User: The target is a glycosyltransferase family 4 protein from Escherichia coli.

Target sequence: MKGLKILYLSNVMYSKGVFHLIRAVKSLVKEGYDLSLVIAGEILSDEFLNQQAAEKIFFDRIKKSDFISYVGTVSGEAKKEVLIDADVFILPTFYRSEAQPISIIEAMLYGCLIITSRHKYLEDMISEDNGLLITKKSAYAIKEAIKVVYSATDLVEKSNLNRKLALDKYKPEIYIGKITEIIKGE

Starting binder sequence: SLSKEEIFEEEYSKASRIIQNEFDDVTKEELEALLEFMKELFEEVDLDEDYKQASLVVFDELEEIIEQKQ

This is the structural model for those sequences.
Amino acid sequence: MKGLKILYLSNVMYSKGVFHLIRAVKSLVKEGYDLSLVIAGEILSDEFLNQQAAEKIFFDRIKKSDFISYVGTVSGEAKKEVLIDADVFILPTFYRSEAQPISIIEAMLYGCLIITSRHKYLEDMISEDNGLLITKKSAYAIKEAIKVVYSATDLVEKSNLNRKLALDKYKPEIYIGKITEIIKGE
Amino acid sequence: SLSKEEIFEEEYSKASRIIQNEFDDVTKEELEALLEFMKELFEEVDLDEDYKQASLVVFDELEEIIEQKQ
């Protein structure tokens, strides 16, 4: 497998696991894996890091890594572009207020494989057919999950299954309509 | 001689570089000693809130690295 493209699309907060993700990806690239990571979202404070610390540590951790791109907040066409380009969407969250994130549904509709944590309602969204559930607060668990996807030979089949699952299971009228229009407008 | 705060800053910088995978040959025992020393100093130093929070995150990350080390 070459050139696995990983997307993180959520607020950039310590409790969302983005720092564990950065450490995992840097470690795998050092081991010779051909990976890229796009991080999209607003940098925000949480119970672990205030705004100033979050910004400072985040940029320090990615500054020397050309395989990691921070694109800021995205919406509209820019959001569509990062979702279309990604093979894997990852949200390794341990955020206390996490619910059913719309971003996972969006990633599924764009055919991403999902890697997310065993946390709150996220367990109900993921089965072995559409993604991987990982231990919270663990760069090691993230590394192992990325290795599984990197070695996979059935990514197209799983991508199609995720698209179908999103359309069938997560049909609130409002965002199903919006997502359908985006897909048709390709 | 260096102040406690200056010593802590040096150890924090070393820890940050370890977390960023900049060293190949750090043993588990060396990591445990670094973490223990930093935690002891942390109780004695006068740090602003940003640095306190950053330090606690660094401790959590070092603990995971130690846990996974052979």

Model: All structures and outcomes here come from computational prediction, so real binding may differ.

User: What outcome would you anticipate from Glu64Asp in the binder's third helix?

Model: A predicted decline, so the starting design remains the parent. Glu64 forms a salt bridge with target Arg23, packs against Ser138 and Ala139, and hydrogen-bonds to the backbone of Ala139 and Tyr140. Aspartate keeps the bridge and the Ala139 bond but loses the rest, probably because it is shorter.

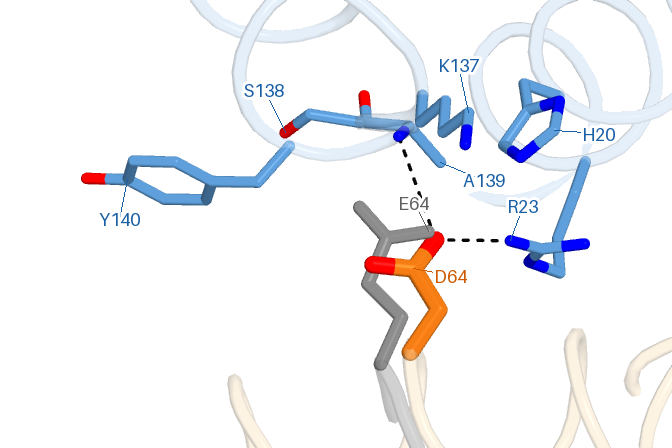
Glu64Asp, with the old side chain gray, the new one orange, and target residues including Arg23, Ser138, Ala139 and Tyr140 blue. Here and below, any dashes link polar atoms that lie close in one sampled model; only those that persist from model to model count as bonds in the text.

User: Is Gln68His, further along that helix, likely to hurt the interaction?

Model: No, it is predicted to help, and this mutant becomes the parent. Both side chains rest against target Tyr140. A flat histidine ring may suit that aromatic neighbor better, though no new contact explains the gain.

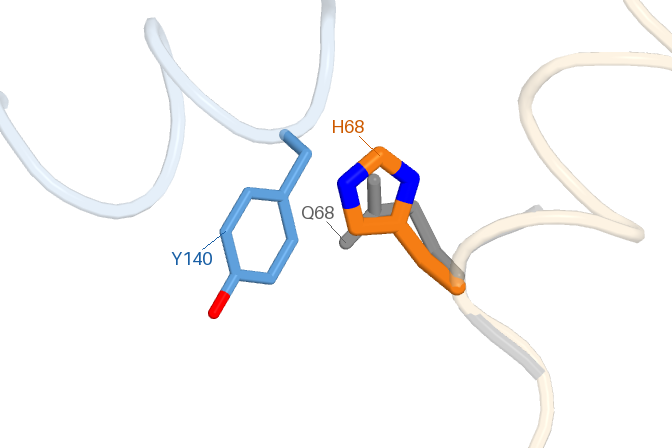
Gln68His beside target Tyr140.

User: With Ile19Tyr in the first helix, is binding tightened or loosened?

Model: Greatly loosened, by the look of the prediction. Isoleucine only grazes target Arg23 and Arg61, while tyrosine packs against both and hydrogen-bonds to Arg61. However, binder Gln20 loses its bond to target Asp60, and binder Glu61 stops packing on Arg23. The ring may crowd its neighbors.

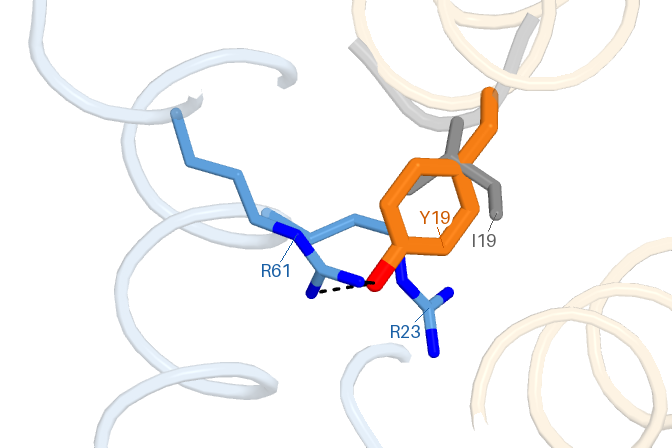
Ile19Tyr near target Arg23 and Arg61.

User: What would you expect from Glu64Ile?

Model: A steep decline in predicted binding. The mutant has no reliable modelled placement, so its contacts cannot be read. Isoleucine cannot reproduce glutamate's salt bridge to target Arg23 or its side-chain hydrogen bonds, which is a plausible cause.

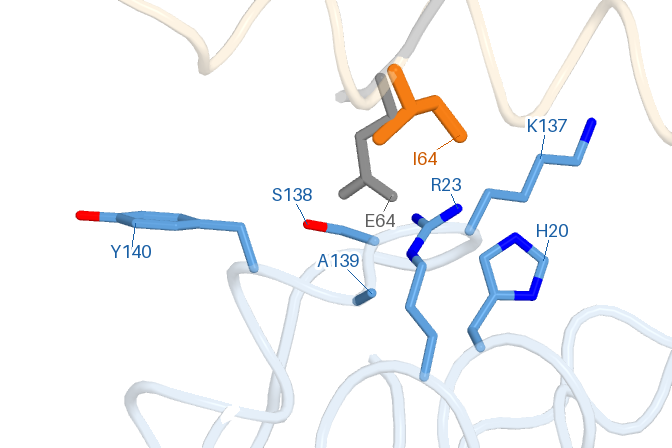
Glu64Ile with target Arg23, Ser138, Ala139 and Tyr140.

User: Would Asp60Phe in the third helix harm the interaction?

Model: Yes, the prediction says it would. The binder's aspartate just brushes target Tyr14, whereas phenylalanine packs against target Phe48. That added contact does not explain the decline, although a small polar residue may fit here more easily.

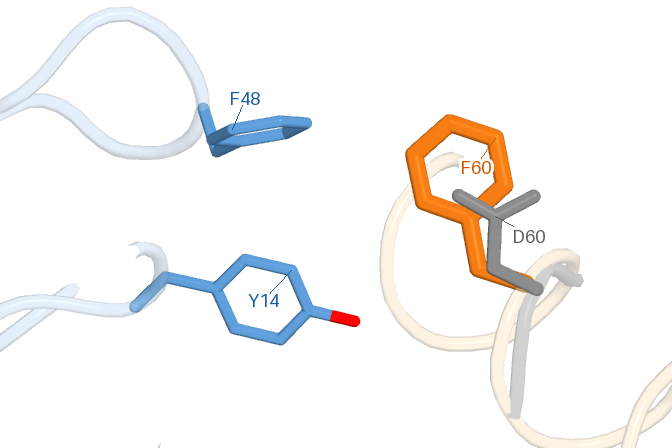
Asp60Phe near target Tyr14 and Phe48.

User: Do Glu22Asp, Tyr51Asp and Glu64Asp together tighten or loosen binding?

Model: They are predicted to loosen it sharply. In the binder's loop, residue 22 trades a faint contact with target Lys64 for hydrogen bonds to Ser27 and Lys30. Binder residue 51 has no consistent contact either way, and Asp64 again loses Ser138 and Tyr140. Binder Gln20 also releases target Lys26. No single mutation can take all the blame.

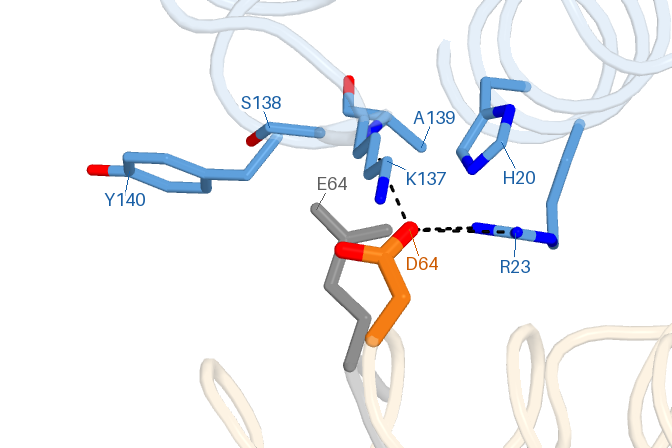
Glu64Asp with target Arg23, Ser138, Ala139 and Tyr140.

User: If you tried Ala54Met in the third helix, what would you anticipate?

Model: A predicted improvement, making this the new parent. Alanine touches target Ile57, while methionine reaches Ala53 and Lys56, probably covering more surface with its long, flexible side chain. Elsewhere, binder Asp50 gains a salt bridge to Lys56, and binder Ser16 a hydrogen bond to target Asp60.

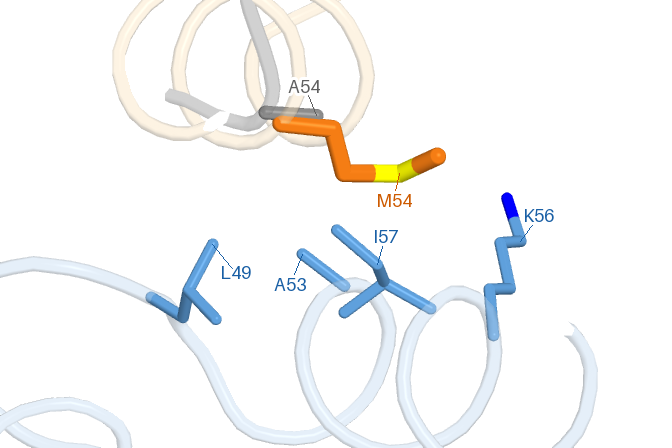
Ala54Met among target Leu49, Ala53, Lys56 and Ile57.

User: Are Glu49Lys, Gln53Met and Glu64Met together likely to hurt?

Model: Yes, predicted binding suffers badly. Binder residue 49 scarcely meets target Asn50 in either form. Met53 still packs on target Leu49 and Asn50 but lacks glutamine's hydrogen bonds. Met64 lies against target His20, Ser138 and Ala139, and both it and binder Glu61 lose their salt bridges to Arg23. Greasy packing seems a poor substitute for these polar contacts, though the mutations' effects cannot be separated.

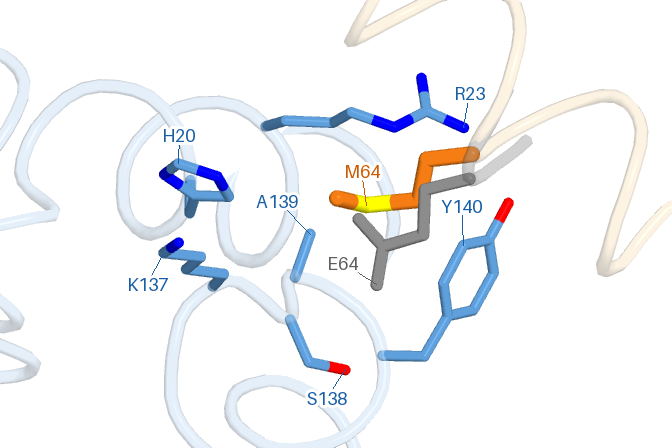
Glu64Met with target His20, Arg23, Ser138 and Ala139.

User: With Gln20Asn, Asn21Gly and Glu64Asp, is binding tighter or looser?

Model: Tighter, as modelled, and all three carry forward into the parent. At the end of the first helix, Asn20 keeps glutamine's contacts with target Lys26, Asp60 and Arg61 and adds a bond to Asp60's backbone. Gly21 stops packing on target Lys30 but retains the backbone hydrogen bond. Asp64 holds target Arg23 and Ala139.

Elsewhere, binder Ile19 settles against target Arg61 and binder Asp60 bonds to target Tyr14, while the recently gained Ser16 and Asp50 links disappear. Since Glu64Asp alone is unfavorable in the starting design, the other mutations may compensate, but neither is tested alone.

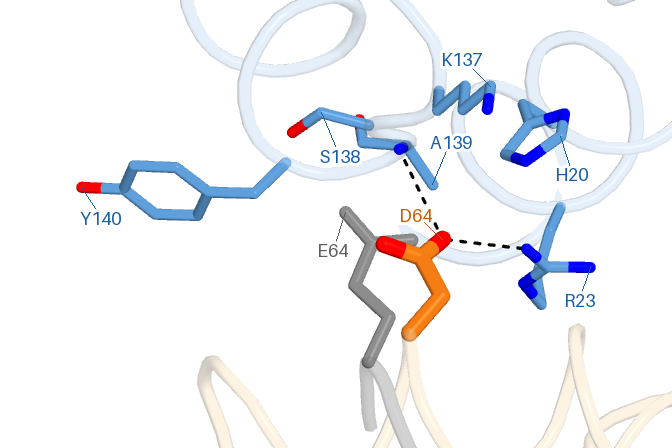
Glu64Asp with target Arg23, Ser138, Ala139 and Tyr140.

User: What outcome would you expect from Asp64Gln?

Model: A decline in predicted binding. Glutamine hydrogen-bonds to target Arg23 and to the backbone of Lys137 and Ala139, but it cannot form aspartate's salt bridge. Alongside the isoleucine and methionine mutants, this suggests that negative charge matters here.

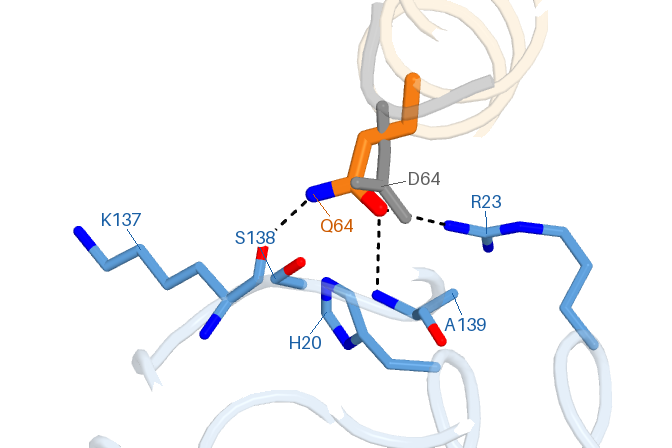
Asp64Gln with target Arg23, Lys137 and Ala139.

User: Is Ile18Val in the first helix likely to do harm?

Model: No, the predicted interaction stays about the same, and the parent is kept. Neither side chain makes lasting contact with the target, so removing a methyl group probably matters little.

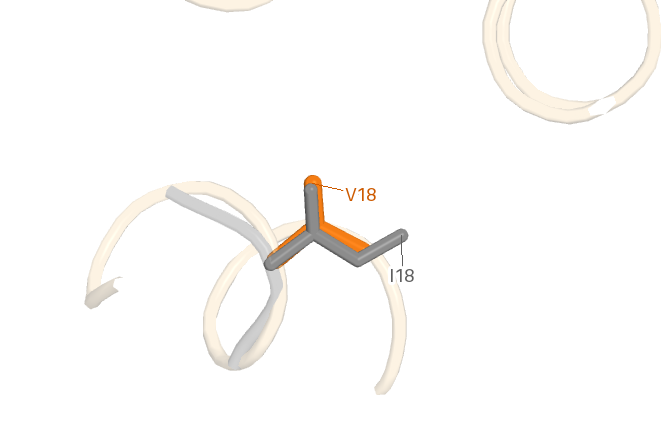
Ile18Val, with no target residue close enough to draw.

User: Do Ile19Val, Asp24Ser and Asp50His together tighten or loosen binding?

Model: They loosen it, going by the prediction. Val19 still packs on target Arg61 but no longer reaches Arg23. In the loop, Ser24 gives up aspartate's salt bridge to target Lys30. His50 exchanges a hydrogen bond to target Asn50 for packing on Gln52 and Ala53. Any of these losses could contribute.

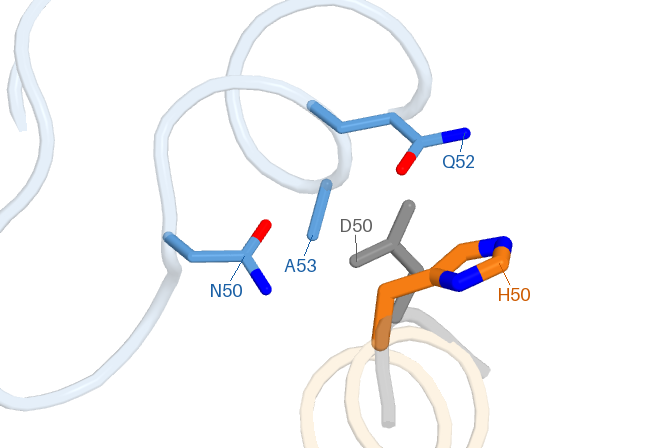
Asp50His near target Asn50, Gln52 and Ala53.

User: What would you anticipate from Phe23Leu in the binder's loop?

Model: Essentially no predicted change, so Phe23 stays. It only skims target Lys30, and leucine has no steady contact, so there seems little to lose.

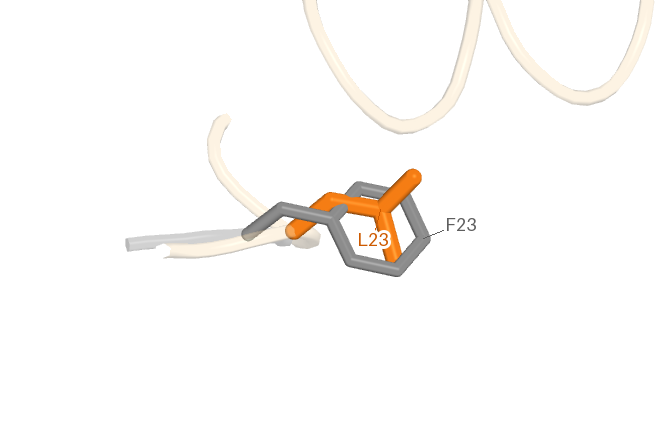
Phe23Leu, with no target residue near enough to show.

User: Would Phe23Trp hurt the interaction?

Model: No, predicted binding is much the same, and the parent stands. Tryptophan also lacks the faint contact with target Lys30 and finds no stable replacement. This position appears to tolerate hydrophobic side chains of different sizes.

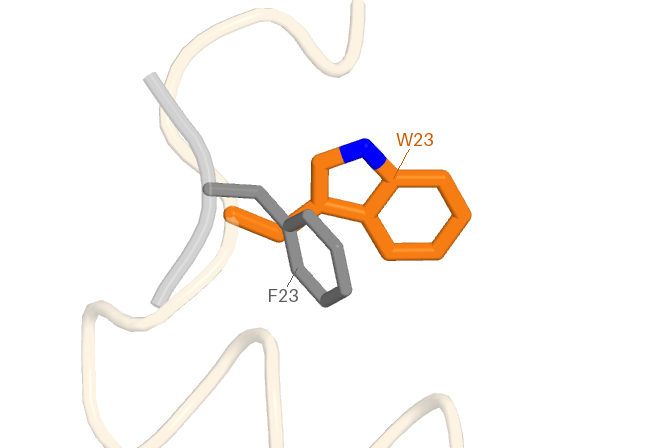
Phe23Trp, with no target residue within drawing range.

User: With Val57His in the third helix, is binding tightened or loosened?

Model: Markedly loosened, in the prediction. Valine sits against target Tyr14, Leu49 and Ile57. Histidine touches these and Phe19 too, but puts a larger, polar ring into a hydrophobic patch. Binder Gly21 and Asp64 lose their hydrogen bonds to target Lys30 and Ala139, suggesting that the binder shifts to accommodate it.

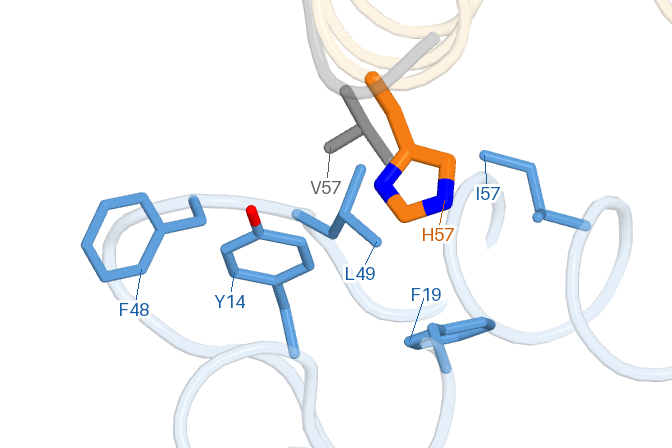
Val57His among target Tyr14, Phe19, Phe48, Leu49 and Ile57.

User: What would you expect from Asp50Ser, early in the third helix?

Model: Essentially no change in predicted binding, so the parent keeps Asp50. Serine preserves the hydrogen bond to target Asn50, suggesting that the charge is dispensable.

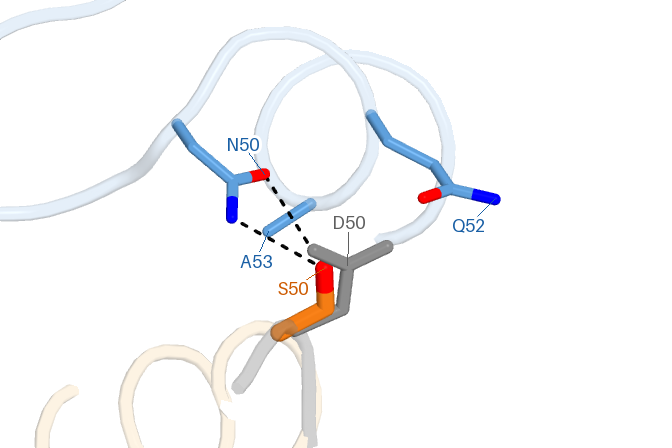
Asp50Ser near target Asn50, Gln52 and Ala53.

User: Which design is best overall?

Model: The one carrying Gln20Asn, Asn21Gly, Ala54Met, Glu64Asp and Gln68His. It is predicted to bind far better than the starting design, with a confidently modelled interface.

Its sequence is: SLSKEEIFEEEYSKASRIINGEFDDVTKEELEALLEFMKELFEEVDLDEDYKQMSLVVFDELEDIIEHKQ

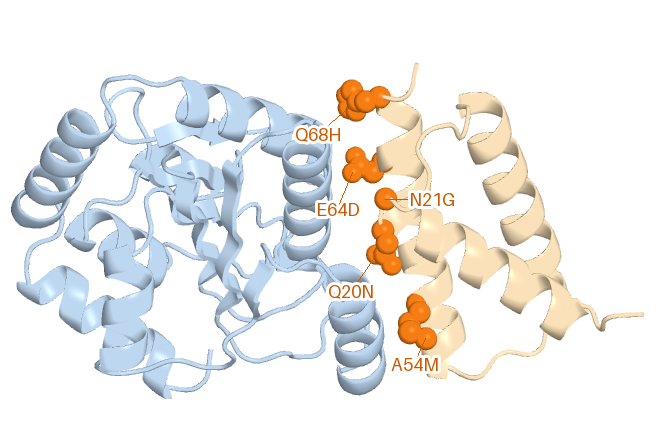
The final complex, with the target pale blue, the binder pale orange and side chains that differ from the start as orange spheres.

User: What does this target want from a binder?

Model: The predictions favor acidic side chains facing its basic residues: binder Asp64 or Glu64 at target Arg23, binder Glu61 at Arg23 and Arg61, and probably binder Asp24 at Lys30.

For packing, they favor compact, hydrophobic Val57 against target Tyr14, Leu49 and Ile57, the longer Met54 across target Ala53, Lys56 and Ile57, and His68 against target Tyr140. Binder Ile19 and Ile65 also rest on Arg23.

Hydrogen bonds complete the modelled interface: binder Asn20 to target Lys26 and Asp60, the Gly21 backbone to target Lys30, binder Gln53 and a small polar residue 50 to target Asn50, and binder Asp60 to target Tyr14. Binder positions 18 and 23 tolerate the hydrophobic swaps tried.

The predictions argue against removing the charge at binder position 64 and against bulky rings at 19, 57 and 60, even where those rings add contacts.